Designing a nanobody against the chaperone modulatory protein CbpM

The target, CbpM: MADYTAEDLIAVIDDLTDARLTHYIRIRAVQPMISAQGTRFREVDRARVELLCNLSDCYGLDDDALSLVMSLLDEMHGLRGEVQALMQALAREPDDARRRISARIREVRTPDGSPDRH

The starting nanobody, numbered sequentially rather than by an antibody scheme: DVQLVESGGGLVQPGGSLRLSCAASGRPLLIHVMGWFRQAPGKEREFVVAIDYLRETDDAVSLEGRFTISRDNAKNTVYLQINSLRPEDTAVYYCASALNAGWGPLLWDLAVDYWGQGTLVTVSS

The predicted pose of the binder on its target:
């Protein structure tokens, strides 16, 4: 269940063909694992291939745009993980500390046009 | 221009199950984090569960695995499967969409870009 072959992916992702999957590997939009049993894909690789298909079909992105979007999404995913770790640590604080910090964050984000990080 | 419309709420007996749907219109939300909140009578709205664009999920602390989120990007729809329903699950359930939902369950509501109108789930006692 944790590992997929290329054939498994094509069976579970509606719009995926062998040609499309080979293409995504060639442009390095997905990086399969290589094992003694051949090319293998993890669950996260399956989700990534599905997203690639959806983005291509929905927005008509060429390879360069698709690669750029995926790299930005990877950076955003990493940053979200760091923020989530901070919020989990905050969730363990006493209720009064959590309420004070939440109120301060809400003040910063909504004063009159919240700051945009870029 | 984006609207989220929930459906599937209703009256159920304890121990039963429900599947809620949230249909998004206006534009695809492929890279958004989609999630569910609920608000019980007399209580503040609380985070239930979310799913990101790589299908990683995050759920509220005390849900004991009874709430499962999934997404169908082709239909621009998000689902919430609720199993082993209890009277304390009675609430209005809201669908939410957020591009920057990295705040976790404590502050997730600040990241929400779009809210649905809500669907009522009532669990008889």
């Amino acid at each position: 269940m944790a590992d997929y072959t290329a054939e498994d992916l094509i069976a579970v992702i509606d719009d995926l063909t062998d040609a499309r999957l080979t293409h995504y590997i060639r442009i390095r939009a997905v990086q399969p694992m290589i094992s003694a049993q051949g090319t293998r894909f993890r669950e996260v690789d399956r989700a990534r291939v599905e997203l690639l298909c959806n983005l291509s079909d929905c927005y008509g992105l060429d390879d360069d745009a698709l690669s750029l979007v995926m790299s930005l999404l990877d950076e955003m995913h990493g940053l979200r993980g760091e923020v989530q770790a901070l919020m989990q640590a905050l969730a363990r604080e006493p209720d009064d500390a959590r309420r004070r910090i939440s109120a301060r964050i809400r003040e910063v984000r909504t004063p009159d046009g919240s700051p945009d990080r870029h | 221009d984006v609207q989220l419309v929930e459906s599937g709420g209703g009256l159920v007996q304890p121990g039963g199950s429900l599947r809620l749907s949230c249909a998004a219109s206006g534009r695809p939300l492929l890279i958004h984090v989609m999630g569910w909140f609920r608000q019980a009578p007399g209580k503040e709205r609380e985070f239930v569960v979310a799913i990101d664009y790589l299908r990683e999920t995050d759920d509220a602390v005390s849900l004991e695995g009874r709430f499962t989120i999934s997404r169908d990007n082709a239909k621009n729809t998000v689902y919430l499967q609720i199993n082993s329903l209890r009277p304390e699950d009675t609430a209005v359930y809201y669908c939410a969409s957020a591009l920057n939902a990295g705040w976790g369950p404590l502050l997730w509501d600040l990241a929400v870009d779009y809210w649905g109108q809500g669907t009522l789930v009532t669990v008889s006692s």

All structures and binding outcomes here are computed predictions, not laboratory measurements.

Problem 1. With the starting nanobody as the template, in which direction does Val33His/Leu110Phe push binding?

Solution. Downward, by prediction. Binder His33 in CDR1 gains a hydrogen bond to target Arg80, while Phe110 in CDR3 rests on target Ile105 and Arg109 instead of Arg106. However, binder Tyr53 and Leu54 lose contacts with target His77, suggesting that the larger side chains unsettle CDR2. The template stays.

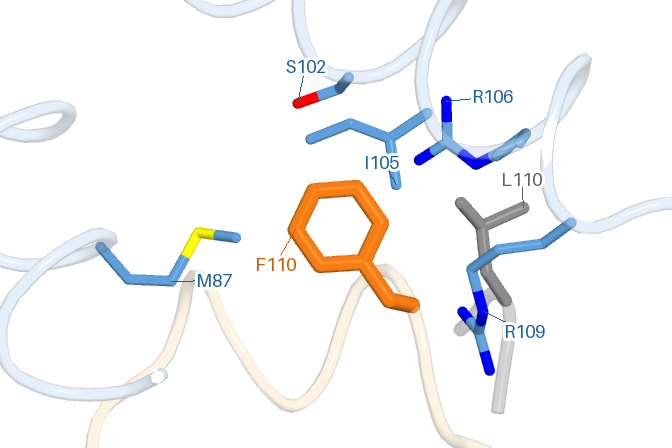
Leu110Phe, with the old side chain gray, the new one orange, and target residues including Ile105, Arg106 and Arg109 blue. These views use one predicted model apiece and draw its polar contacts as dashes; the text follows the consensus of the predictions, so the two can differ.

Problem 2. Could Arg55Asn/Trp103Glu weaken the interaction with the target?

Solution. Yes, it is expected to, so the template stays. Binder position 55 in CDR2 trades a salt bridge with target Glu50 for contact with Ala47. In CDR3, glutamate fails to replace the packing of Trp103 against target Ile105 and Arg109. Either loss could be responsible.

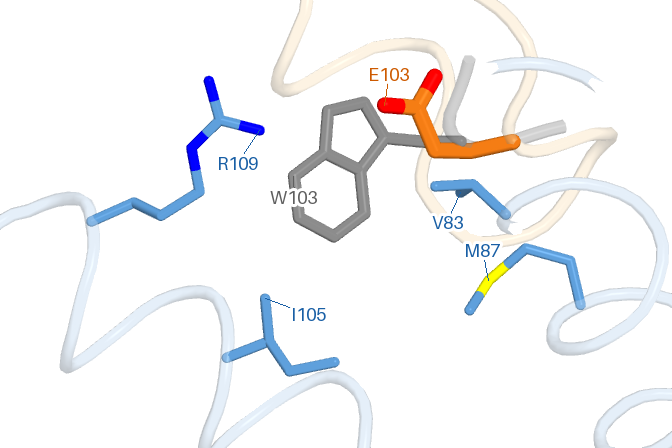
Trp103Glu with target Val83, Met87, Ile105 and Arg109.

Problem 3. Would Leu54Ala/Leu106Phe hurt how this binder sticks to the target?

Solution. Yes, the pair is predicted to hurt and is dropped. Binder Phe106 keeps leucine's contact with target Leu90 and adds Met87 and Arg98. But the shortened binder residue 54 no longer reaches target His77, which also loses hydrogen bonds from binder Tyr53 and Glu56. These CDR2 losses may outweigh the extra packing.

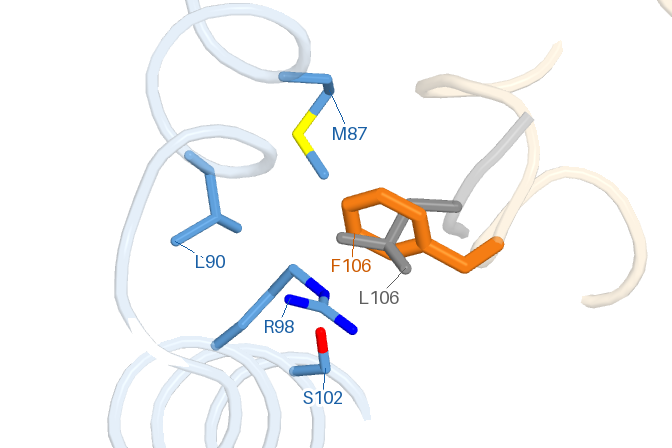
Leu106Phe with target Met87, Leu90 and Arg98.

Problem 4. In which direction does Ile31Phe/Asp52His push binding?

Solution. Sharply downward, by prediction, so the template stays. Originally, binder Ile31 lies against target Leu73, and binder Asp52 grazes target His77 and Arg80. Rings may be too bulky here, but this design cannot be placed reliably, so its contacts offer no explanation.

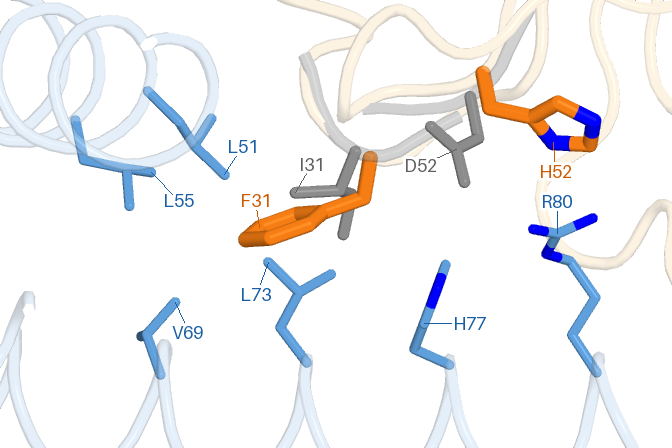
Ile31Phe/Asp52His with target Leu73, His77 and Arg80.

Problem 5. Could Pro28Leu/Leu30Pro weaken the interaction?

Solution. Yes, a large loss is predicted, and neither mutation is kept. In the template's CDR1, Pro28 touches target Cys58, and Leu30 nestles against target Asn54, Leu55 and Cys58. Moving a proline could reshape the loop, though the new structure is too uncertain to confirm this.

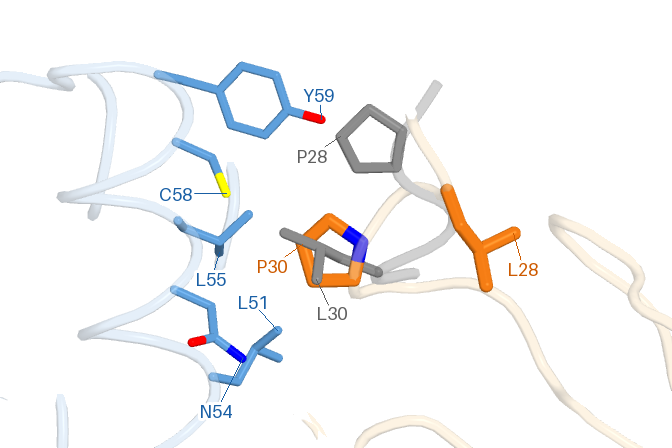
Pro28Leu/Leu30Pro with target Asn54, Leu55 and Cys58.

Problem 6. Would Ala101Gly/Leu106Glu hurt the binder's hold on the target?

Solution. No, it is actually predicted to help. Binder position 106 exchanges a hydrophobic contact with target Leu90 for a salt bridge to Arg98, a hydrogen bond to Ser102 and a backbone hydrogen bond to target Arg106. Binder Gly101, like the alanine, only skims the surface. An acid plausibly suits this arginine-rich helix, although the two mutations are not tested separately. This design becomes the template.

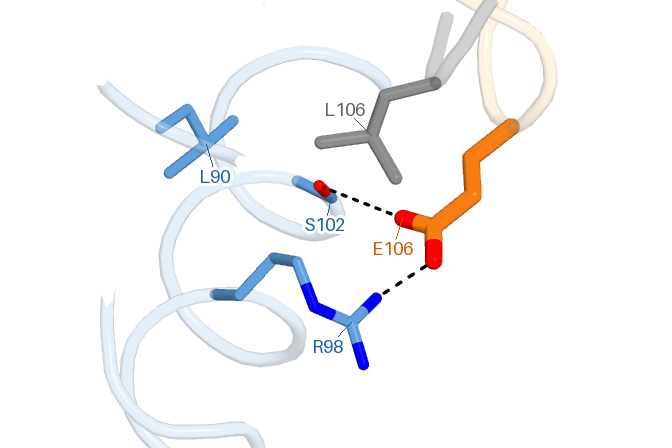
Leu106Glu with target Leu90, Arg98 and Ser102.

Problem 7. In which direction does Val33Ile/Leu107Gln push binding?

Solution. Steeply downward in the prediction, so the template stays. Binder Ile33 sits more snugly against target Arg80, but Gln107 abandons the leucine's packing on target Ser102 and Ile105. A polar amide is probably a poor substitute beside that isoleucine.

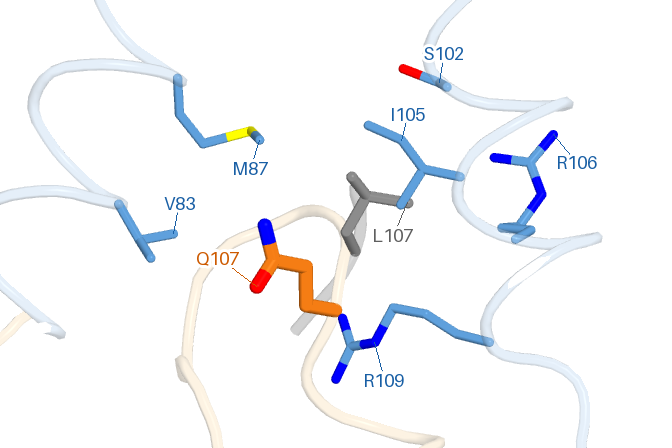
Leu107Gln with target Val83, Ser102, Ile105 and Arg109.

Problem 8. Could Ile31Val/Glu106Gln weaken the interaction with the target?

Solution. Yes, weaker binding is expected, and the pair is dropped. Binder Val31 still reaches target Leu73. Binder Gln106 retains the backbone hydrogen bond to target Arg106 but loses the links to Arg98 and Ser102. Because glutamine is nearly glutamate's size, this points to the value of the charge, though the smaller valine may contribute.

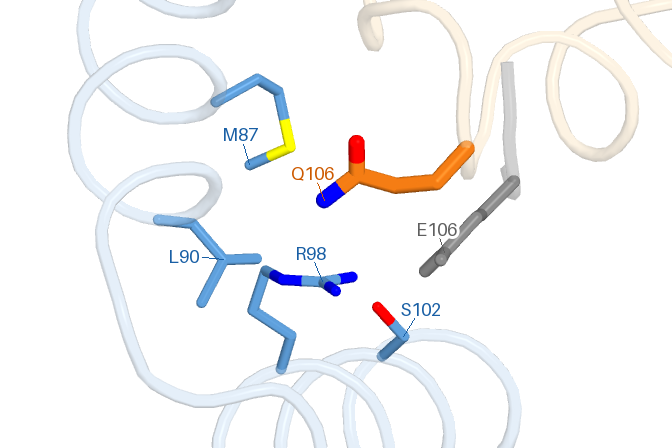
Glu106Gln with target Arg98 and Ser102.

Problem 9. Would Pro28Glu/Asp109Gln hurt how this binder sticks?

Solution. Yes, it is predicted to hurt badly. Binder position 28 leaves target Cys58, and the neutral Gln109 forfeits a salt bridge with target Arg106. Binder Asp52, which in the current template pairs with target Arg80, loses its salt bridge too. New CDR1 packing apparently cannot compensate, and the template stays.

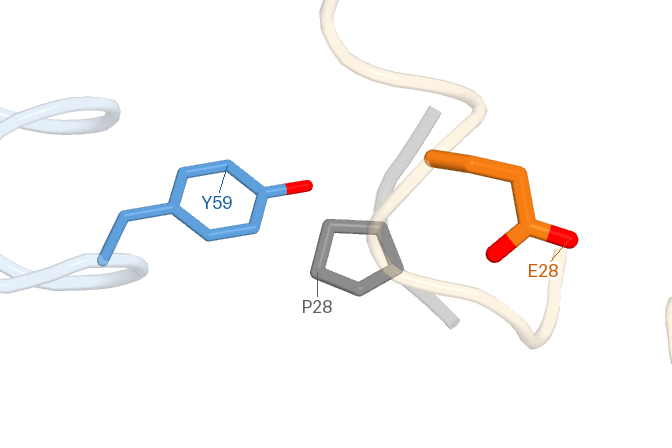
Pro28Glu with target Tyr59, the old binder overlaid on the new pose.

Problem 10. In which direction does Leu107Ile/Leu110Pro push binding?

Solution. Downward, as computed, so neither mutation is kept. Binder Ile107 falls away from target Ser102 and Ile105, and Pro110 gives up the packing against target Arg106 and Arg109. Binder Glu106 also parts from target Arg98 and Ser102. Both replacements are nonpolar, which suggests that side-chain shape and backbone geometry matter here too.

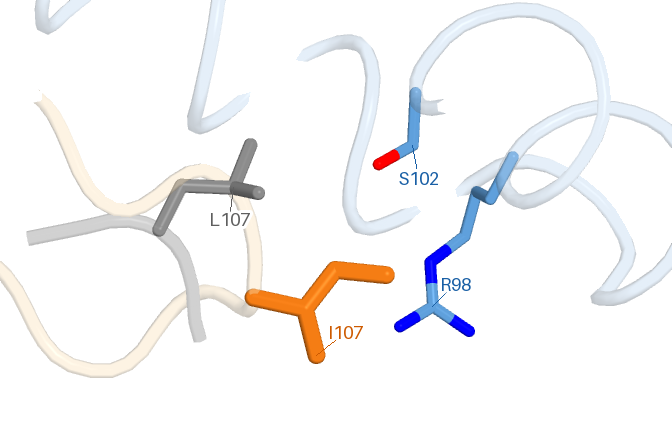
Leu107Ile with target Arg98 and Ser102, the old binder overlaid on the new pose.

Problem 11. Could Asp52Glu/Arg55Asp weaken the interaction?

Solution. Yes, it is expected to weaken it greatly. Binder Glu52 keeps the salt bridge with target Arg80 and adds a hydrogen bond to His77. Reversing the charge at binder position 55 removes a like-charge encounter with target Arg46 but breaks the salt bridge with Glu50. That break may be costly, as may the longer acid at 52. The template stays.

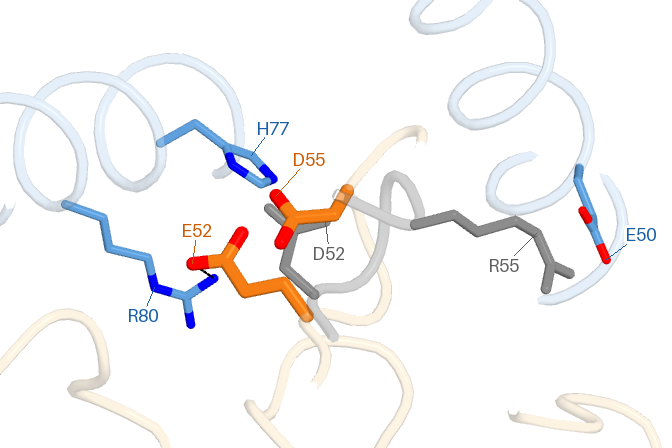
Asp52Glu/Arg55Asp with target Glu50, His77 and Arg80.

Problem 12. Would Glu106Tyr/Leu107Asn hurt the binder's grip?

Solution. Yes, the pair is predicted to hurt and is set aside. Binder Tyr106 lies against target Met87 and Ala91 instead of bonding to Arg98, Ser102 and Arg106, while binder Asn107 hardly engages. The binder shifts, bringing its Trp108 onto target Met87 and Ile105, but this seems not to repay the losses.

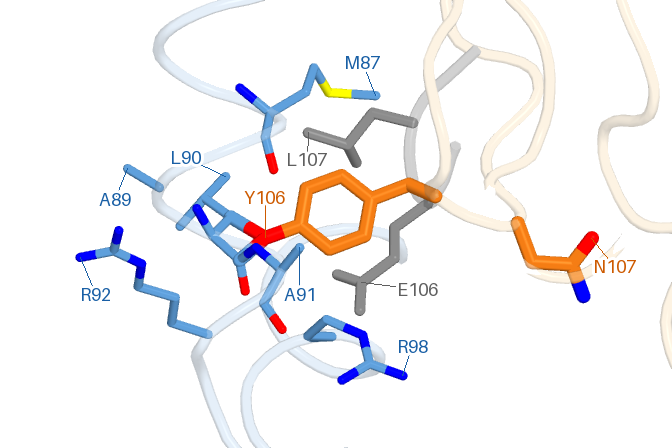
Glu106Tyr/Leu107Asn with target Met87, Ala91 and Arg98, the old binder overlaid on the new pose.

Problem 13. In which direction does Asp52Glu/Gly102Lys push binding?

Solution. Far downward, by prediction, so the template stays. Binder Gly102 makes a backbone-to-backbone hydrogen bond with target Gln84. Lysine still bonds to Gln84, but without that main-chain pairing, which may need glycine's small size. Binder Glu52 also lacks the salt bridge with target Arg80 this time, so either mutation could be at fault.

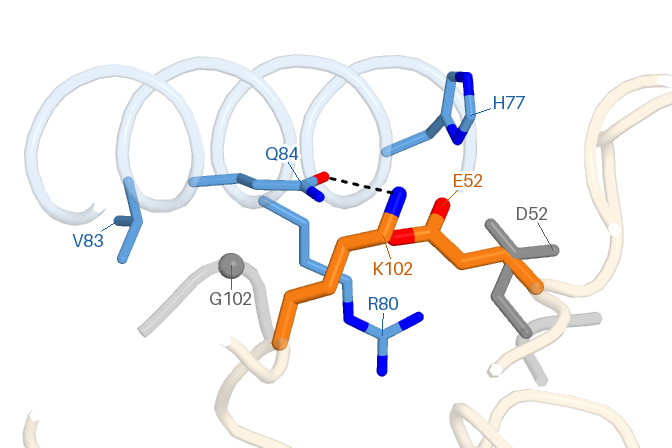
Asp52Glu/Gly102Lys with target His77, Arg80 and Gln84.

Problem 14. Could His32Asn/Tyr53Pro weaken the interaction with the target?

Solution. Unlikely; it is predicted to strengthen it. Binder position 32 makes no lasting contact either way, and Pro53 largely surrenders tyrosine's hold on target Leu51 and Leu73, so their own contacts do not explain the gain. Elsewhere, binder Leu54 settles onto target Leu51, and binder Asn100 meets target Met76 and hydrogen-bonds to its backbone. The mutations may let the loops seat better. This design becomes the template.

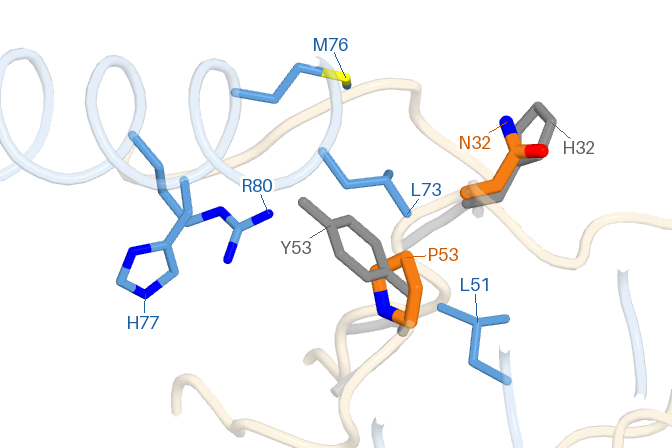
His32Asn/Tyr53Pro with target Leu51, Leu73 and Met76.

Problem 15. Would Leu30Thr/Gly101Val hurt how this binder sticks?

Solution. Yes, it is predicted to hurt severely, and the template stays. Binder Thr30 loses leucine's close fit with target Asn54, Leu55 and Cys58. Binder Val101 presses on target Arg80 and Val83, while its neighbors Asn100 and Gly102 lose their hydrogen bonds to target Met76 and Gln84. Threonine may be too small and polar, and valine may wedge CDR3 away.

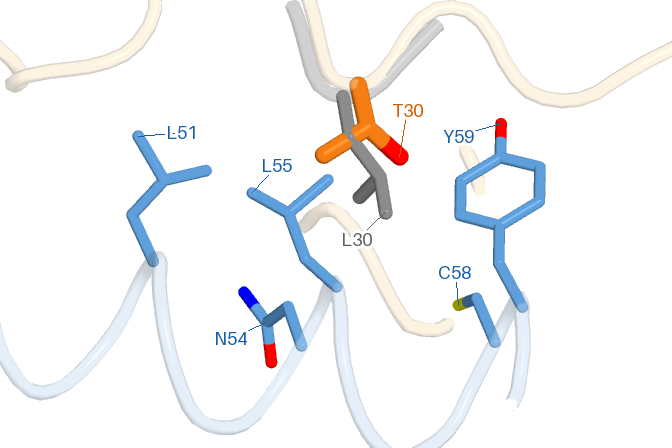
Leu30Thr with target Asn54, Leu55 and Cys58.

The best design overall comes from Problem 14. It carries His32Asn/Tyr53Pro/Ala101Gly/Leu106Glu, has a confidently modelled interface, and is predicted to bind far better than the starting nanobody.

Its sequence: DVQLVESGGGLVQPGGSLRLSCAASGRPLLINVMGWFRQAPGKEREFVVAIDPLRETDDAVSLEGRFTISRDNAKNTVYLQINSLRPEDTAVYYCASALNGGWGPELWDLAVDYWGQGTLVTVSS

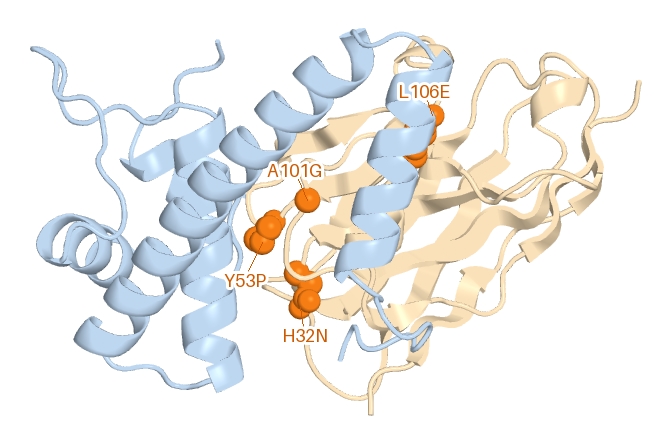
The whole final complex, with the target pale blue, the binder pale orange and the side chains that differ from the start as orange spheres.

Against CbpM, the predictions favor a binder whose charges complement the target's helices. Binder Asp52, Glu106 and Asp109 pair with target Arg80, Arg98 and Arg106 respectively, and binder Arg55 pairs with target Glu50.

They also favor well-fitted nonpolar side chains. In CDR1, Pro28, Leu30 and Ile31 cover the patch around target Leu55, Cys58 and Leu73, and in CDR2, Leu54 meets target Leu51. In CDR3, Trp103, Leu107 and Leu110 span target Val83, Met87, Ile105 and the nearby arginines. Glycines at binder positions 101 and 102 appear to let that loop approach closely, and Asn32 with Pro53 seems to help indirectly.

Because the mutations come in pairs, lessons about single positions remain inferences. With that caution, the predictions argue against neutralizing or reversing the paired charges, replacing binder Leu30 or Leu107 with polar residues, and adding bulk at binder positions 33, 52, 101 or 102.